Researcher: The target is a non-specific lipid-transfer protein from the Solanaceae, with this sequence: MAKILIALFALSLILGQTNADIQCSDVISKVSSCEGYLLGKVAAPSPNCCFGLQDLAKVADDSQPDRQTICQCFKAAMQTFPVDFQKAKQLPQICHFKSTIPIEPNVDCSK

The starting minibinder is: SNILKEAAEVQIEIAESLKERAKRLKEAGDREEEFKAKMALALDLYQLELLLEAYAKVSNDKEFVEEGMRFIEEYKEFIRQ

Computed backbone of the complex, before any changes:
């Protein structure tokens, strides 16, 4: 318990203070259905994948701190998973949402 | 003790637990939960890298930082399987 609080405190100092309501665990839950599409197992995203992305896009549009948190969660995933970026860039059109977060592993989430 | 090093050690412990969880979920055939565990692991490794970079700026503990960076690369390779 004490060690976990120390890690959270240290991370808050490095990342700076944020007023975001959303957490990366929420982001992960909302996009988990997108795995098959992003990893090439299916040709189109499922309805649940699109609903999760639409919800995240609305959250990001409504709150800049939430947008920054969503961006950092996506950045961590994009830097590690073998995401097909060309397929990922098609999701805003396929799922009918506006994305203001660049789909690239070195994105600057402060903007 | 240094708070950044202690935080990095916590992230390493969490990463080890998430890797084992991802392995069990893969064996169980639970693809969606396996993916969630691997995404959580990716976030943990990202945070660990930030902690190691900050620790490197305030210490001369090059061995810990280098070992931590190798740990990150090993676990990223696990995610990419």
């Amino acid at each position: 318990m004490a060690k976990i609080l120390i890690a959270l405190f240290a991370l808050s100092l490095i990342l700076g203070q944020t007023n975001a309501d959303i957490q990366c665990s929420d982001v992960i839950s909302k996009v988990s259905s997108c795995e098959g599409y992003l990893l090439g197992k299916v040709a189109a995203p499922s309805p649940n994948c699109c609903f999760g992305l639409q919800d995240l896009a609305k959250v990001a549009d409504d709150s800049q701190p939430d947008r920054q948190t969503i961006c950092q969660c996506f950045k961590a995933a994009m830097q590690t998973f073998p995401v097909d970026f060309q397929k990922a860039k098609q999701l805003p059109q396929i799922c009918h949402f506006k994305s203001t977060i660049p789909i690239e592993p070195n994105v600057d989430c402060s903007k | 003790s240094n708070i950044l090093k202690e935080a990095a050690e916590v992230q390493i412990e969490i990463a080890e637990s998430l890797k084992e969880r991802a392995k069990r979920l893969k064996e169980a055939g639970d693809r969606e939960e396996e993916f969630k565990a691997k995404m959580a692991l990716a976030l943990d490794l990202y945070q660990l890298e930030l902690l190691l970079e900050a620790y490197a700026k305030v210490s001369n503990d090059k061995e810990f930082v280098e070992e931590g960076m190798r740990f990150i690369e090993e676990y990223k390779e696990f995610i990419r399987q």

Modeller: Every structure and binding outcome here is computed rather than measured.

Researcher: The first round puts tyrosine in place of the binder's Ile3, valine in place of Met39 and glutamine in place of Ile79. Is the prediction better, worse or a tie?

Modeller: Far worse, and the complex cannot be modelled reliably. Originally, Ile3 meets the target's Ile6 and Phe9, Met39 its Ile28, Val31 and Phe81, and Ile79 its Thr80 and Phe81. Any of these largely nonpolar contacts could be disrupted. Losing variants are dropped, so the start remains the best design so far.

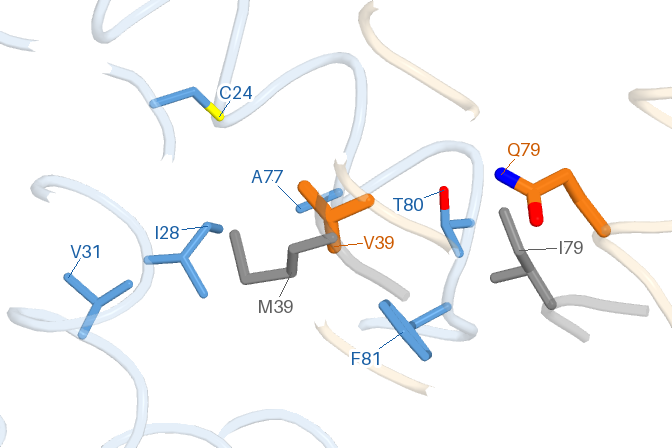
Valine at 39 and glutamine at 79 (old side chains gray, new orange) near target Ile28, Val31, Thr80 and Phe81 (blue). Only one of the repeated predictions is pictured each time, with dashes for its possible hydrogen bonds; some don't hold up in repeat predictions, and the text doesn't count them.

Researcher: What is the computed verdict on asparagine for Phe35, tryptophan for Ala54 and leucine for Ile79: help, hindrance or neither?

Modeller: A large hindrance, with no dependable placement. Phe35, on the second helix, rests against target Ser32, Glu35 and Phe81, a surface that asparagine probably covers poorly. Tryptophan may also crowd target Ile14, which Ala54 touches.

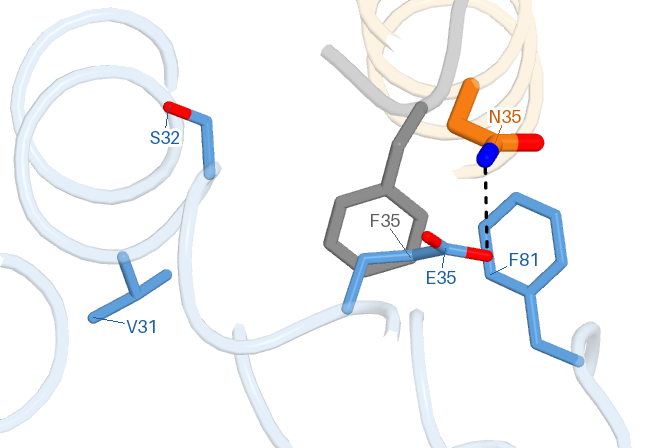
Asparagine at 35 near target Ser32, Glu35 and Phe81.

Researcher: Is predicted binding worse or better with arginine in place of Tyr46 and methionine in place of Arg80?

Modeller: Much worse, and the docking is uncertain. Tyr46 lies against target Ala76, while Arg80 hydrogen-bonds to the backbone of target Thr80. Methionine's side chain cannot donate that bond, and arginine may substitute poorly for a flat ring.

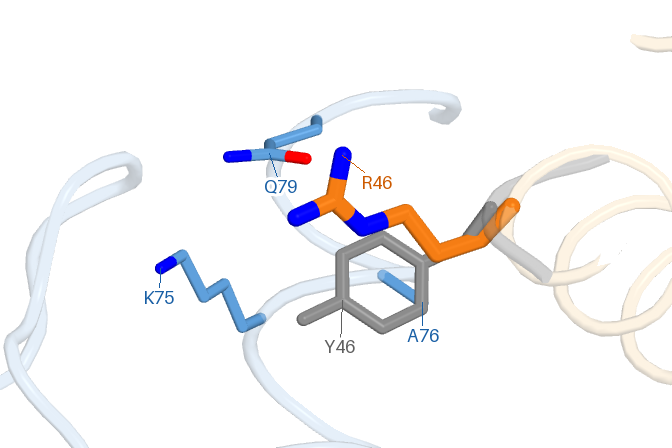
Arginine at 46 near target Lys75, Ala76 and Gln79.

Researcher: Would asparagine for Phe35, now with aspartate for Lys76, be a predicted gain or loss?

Modeller: A large loss, without a trustworthy structure. Aspartate lacks the long chain with which Lys76 reaches target Thr80. Both variants lacking Phe35 fare badly, suggesting that its ring matters, though neither isolates it.

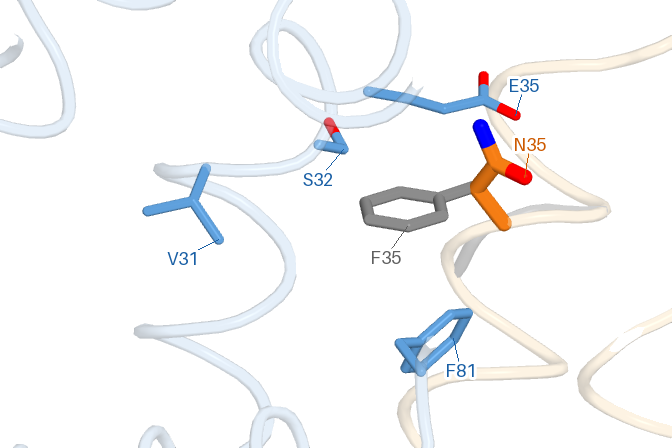
Asparagine at 35, laid onto the earlier pose, near target Ser32, Glu35 and Phe81.

Researcher: How would you tag the prediction for leucine in place of Met39, serine in place of Leu50 and isoleucine in place of Arg80?

Modeller: Worse, with the binder's position unresolved. Branched leucine may fit less easily than flexible methionine among target Ile28, Val31 and Phe81. Serine also shortens the side chain meeting target Leu15, and isoleucine gives up arginine's hydrogen bonding.

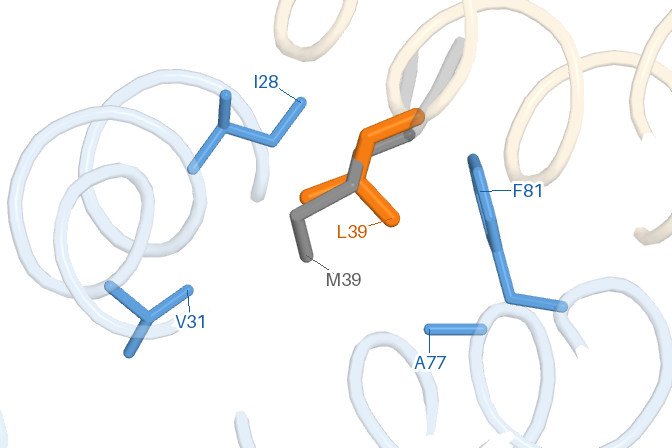
Leucine at 39 near target Ile28, Val31 and Phe81.

Researcher: Are lysine for Glu32 and leucine for Ile79 expected to help or hinder?

Modeller: They hinder. Glu32 hydrogen-bonds to target Ser32, whereas lysine only grazes Ser32 and Ser33. Leucine keeps target Phe81 but loses Thr80, and the binder's Arg80 loses its bond to that threonine. Loosening at either site could be responsible.

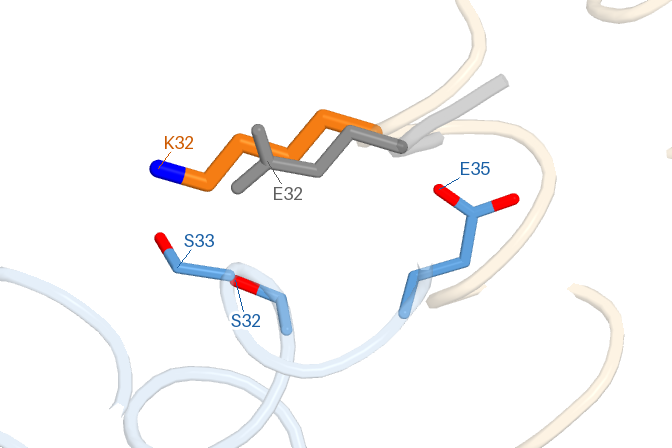
Lysine at 32 near target Ser32, Ser33 and Glu35.

Researcher: Is modelled binding worse or better with glutamate in place of both Ile3 and Gln11, and serine in place of Arg80?

Modeller: Far worse, and no arrangement is convincing. The first helix would present new negative charges to target Ile6, Phe9, Ala7 and Leu11, which cannot compensate for them. Serine is probably too short to replace Arg80.

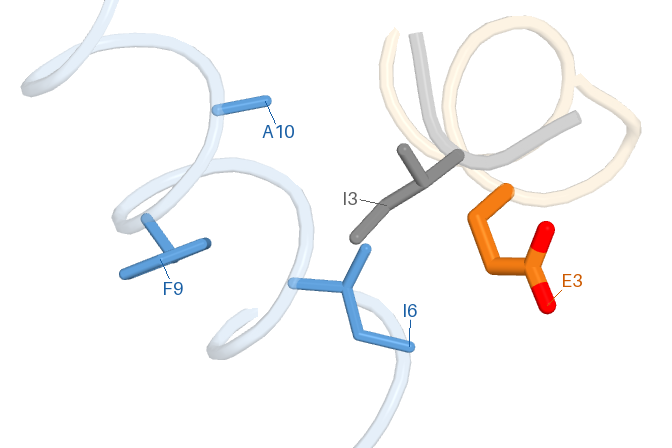
Glutamate at 3 near target Ile6, Phe9 and Ala10.

Researcher: Would leucine for Ala42, isoleucine for Leu51 and histidine for Ala54 be a computed gain or loss?

Modeller: A heavy loss, leaving the complex ill-defined. The alanines sit against target Thr80 and Ile14 respectively, perhaps with little spare room. Isoleucine also changes the shape that Leu51 presents to target Ala10, Leu11 and Ile14.

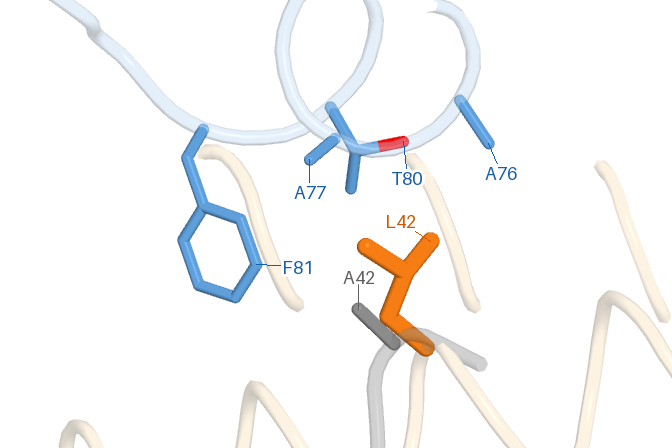
Leucine at 42 near target Ala76, Ala77, Thr80 and Phe81.

Researcher: Better, worse or a tie in the predictions: isoleucine for Lys38, tryptophan for Lys76 and valine for Ile79?

Modeller: Far worse, with no reliable geometry. The original three surround target Thr80 and Phe81. Replacing lysines with hydrophobic residues is evidently not enough here, perhaps because reach and shape also matter.

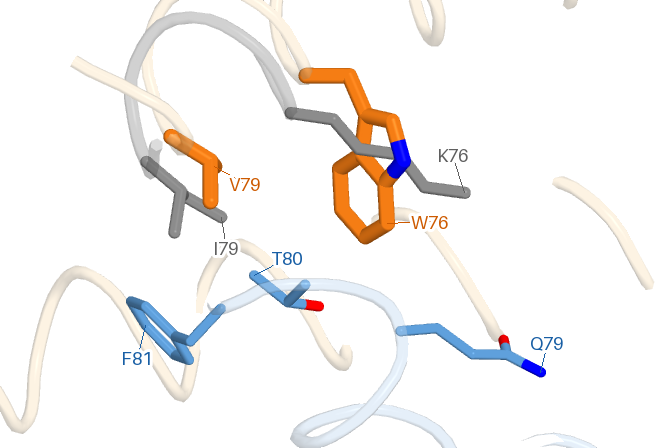
Valine at 79 and tryptophan at 76 near target Gln79, Thr80 and Phe81.

Researcher: What is the modelled verdict on isoleucine in place of Val10, alanine in place of Gln11 and phenylalanine in place of Met69?

Modeller: A hindrance, and the docking is doubtful. Val10 nestles against target Lys3, Ile4 and Ala7, where extra bulk may fit poorly. Gln11 only brushes the target and Met69 has no lasting contact, so the cause is unclear.

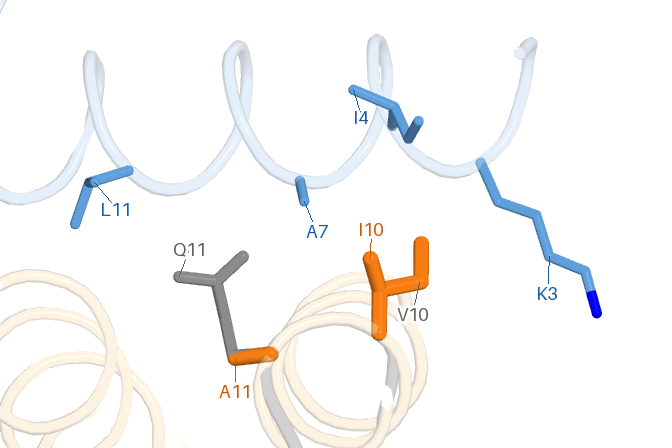
Isoleucine at 10 and alanine at 11 near target Lys3, Ile4, Ala7 and Leu11.

Researcher: Is predicted binding worse or better with arginine for Ala22, histidine for Arg31 and tyrosine for Leu43?

Modeller: Far better, making this the best design so far, with all three swaps carried forward. Leu43, on the second helix, touches target Cys24 and Ala76; tyrosine keeps both and adds Gln72 and Cys73, plausibly filling the site more completely.

Histidine gives up Arg31's salt bridge to target Glu35, but also removes a positive charge near target Lys41. Arg22 makes no steady contact, and the binder's Glu32 and Lys76 loosen against target Ser32 and Thr80. The ring is an appealing explanation, but no swap is isolated.

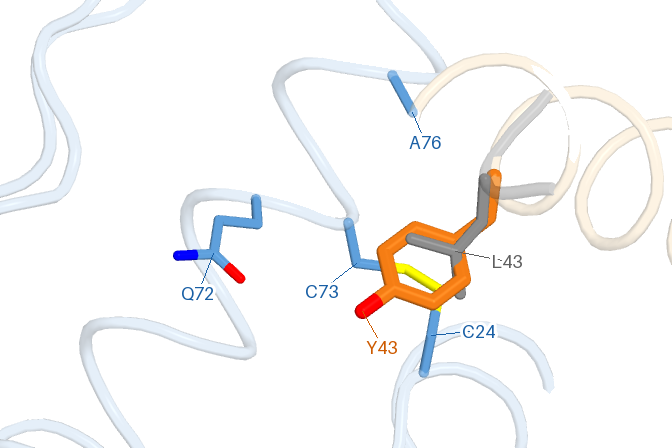
Tyrosine at 43 near target Cys24, Gln72, Cys73 and Ala76.

Researcher: On that design, would lysine in place of Glu6 and aspartate in place of Glu32 be an expected gain or loss?

Modeller: A large loss. Either residue at 6 just skims target Ile6, while shorter aspartate loses the faint contact with target Ser32. Binder Phe35 slips off target Phe81 and Lys36 off Ser32, although Met39 gains target Ala77. The second helix may sit less well.

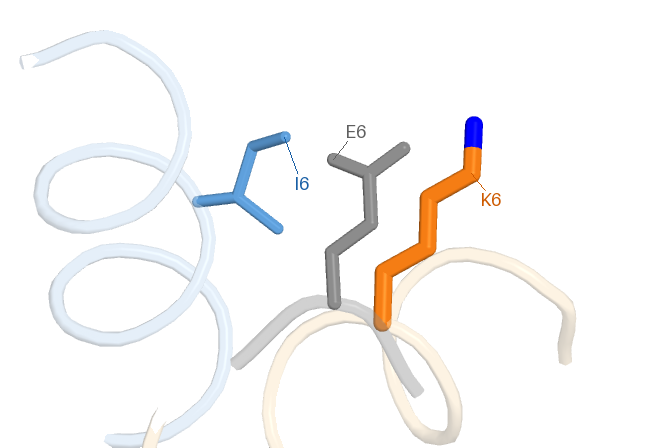
Lysine at 6 near target Ile6.

Researcher: How do the predictions tag isoleucine for both Ala7 and Ala54, with leucine for Tyr46?

Modeller: Far worse, with no credible placement. Tyr46 now spans target Gln72, Lys75 and Ala76, which leucine may cover less well. Isoleucines could also crowd target Ala7 and Ile14, where the alanines sit.

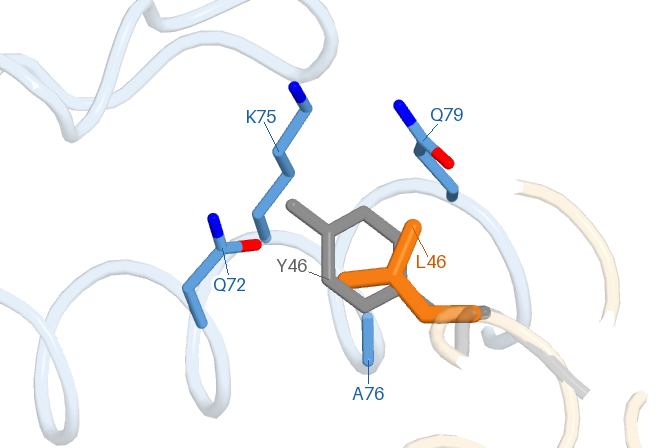
Leucine at 46 near target Gln72, Lys75 and Ala76.

Researcher: Do proline for Met39, glutamate for Ala42 and valine for Arg80 help or hinder in the modelling?

Modeller: They hinder greatly, and the structure is uncertain. Proline could kink the second helix where Met39 meets target Ile28 and Phe81. Glutamate brings bulk and charge against target Thr80, whose backbone valine cannot bond to as arginine does.

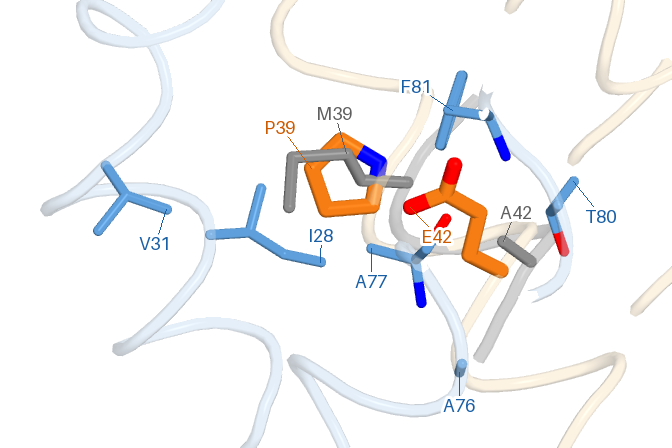
Proline at 39 and glutamate at 42, laid onto the earlier pose, near target Ile28, Thr80 and Phe81.

Researcher: Is computed binding worse or better with aspartate in place of Tyr46, proline in place of Leu51 and glutamate in place of Ala54?

Modeller: Much worse, without a settled complex. Aspartate removes the ring over target Gln72, Lys75 and Ala76. Proline probably distorts the helix facing target Leu11 and Ile14, and glutamate puts charge beside that nonpolar patch.

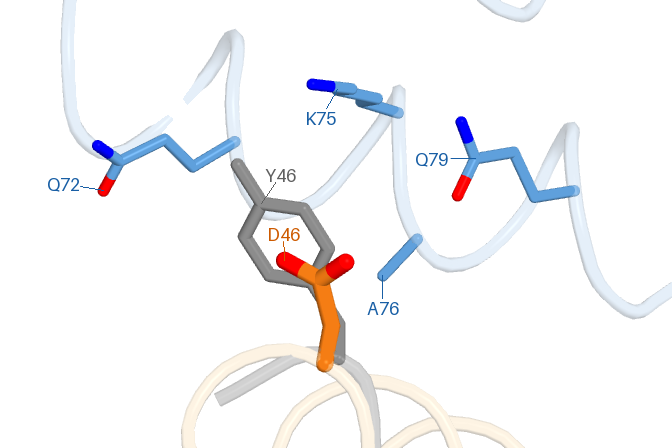
Aspartate at 46 near target Gln72, Lys75 and Ala76.

Researcher: Would phenylalanine for Val10, aspartate for Ala42 and glutamate for Lys76 be a predicted gain or loss?

Modeller: A large loss, again with unreliable docking. Phenylalanine may be too big beside target Lys3 and Ala7, and both acids would lie near target Thr80. Every enlargement at 10 or 42 has lost, though always alongside other swaps.

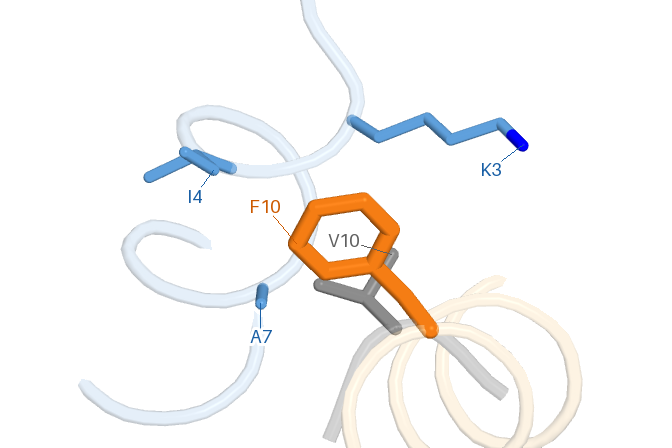
Phenylalanine at 10, laid onto the earlier pose, near target Lys3, Ile4 and Ala7.

Researcher: Better, worse or a tie in the predictions: asparagine in place of Leu50 and tyrosine in place of Lys62?

Modeller: Better, so both are kept. Asparagine retains leucine's contact with target Leu15, and neither residue at 62, on the third helix, steadily touches the target. Elsewhere, binder Tyr43 gains a hydrogen bond to target Gln17, and Tyr46 reaches Leu15. A subtle repositioning may explain this, but either swap could cause it.

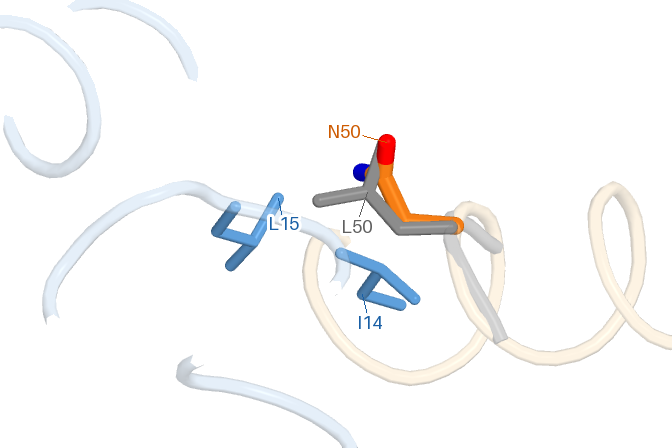
Asparagine at 50 near target Ile14 and Leu15.

Researcher: Which design is best overall?

Modeller: This last one, carrying Arg22, His31, Tyr43, Asn50 and Tyr62. It is predicted to bind far better than the start, with a confidently modelled interface: SNILKEAAEVQIEIAESLKERRKRLKEAGDHEEEFKAKMALAYDLYQLENLLEAYAKVSNDYEFVEEGMRFIEEYKEFIRQ

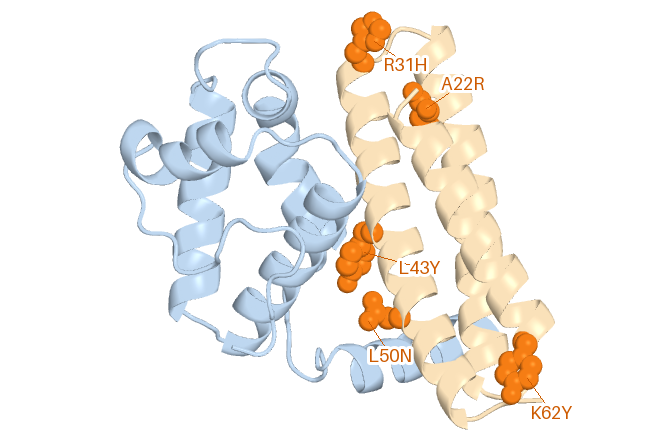
The final complex, with the target pale blue, the binder pale orange and changed side chains as orange spheres.

Researcher: What does this target want from a binder?

Modeller: The predictions favor a second helix with aromatics at 35, 43 and 46: Phe35 against target Phe81, Tyr43 against Cys24 and Cys73 while bonding to Gln17, and Tyr46 across Leu15, Gln72, Lys75 and Ala76. They favor flexible, nonpolar Met39 beside target Ile28 and Phe81, small Ala42 against Thr80, and Leu51 against Leu11 and Ile14. Position 50 accepts polar asparagine.

On the flanks, they favor compact nonpolar residues at 3, 7 and 10 along the target's first helix, Ile79 against its Thr80 and Phe81, and Arg80 bonding to the Thr80 backbone. They disfavor prolines in the second helix, new acids against nonpolar patches, and extra bulk at 7, 10, 42 or 54. Because swaps always come in groups, these preferences remain inferences.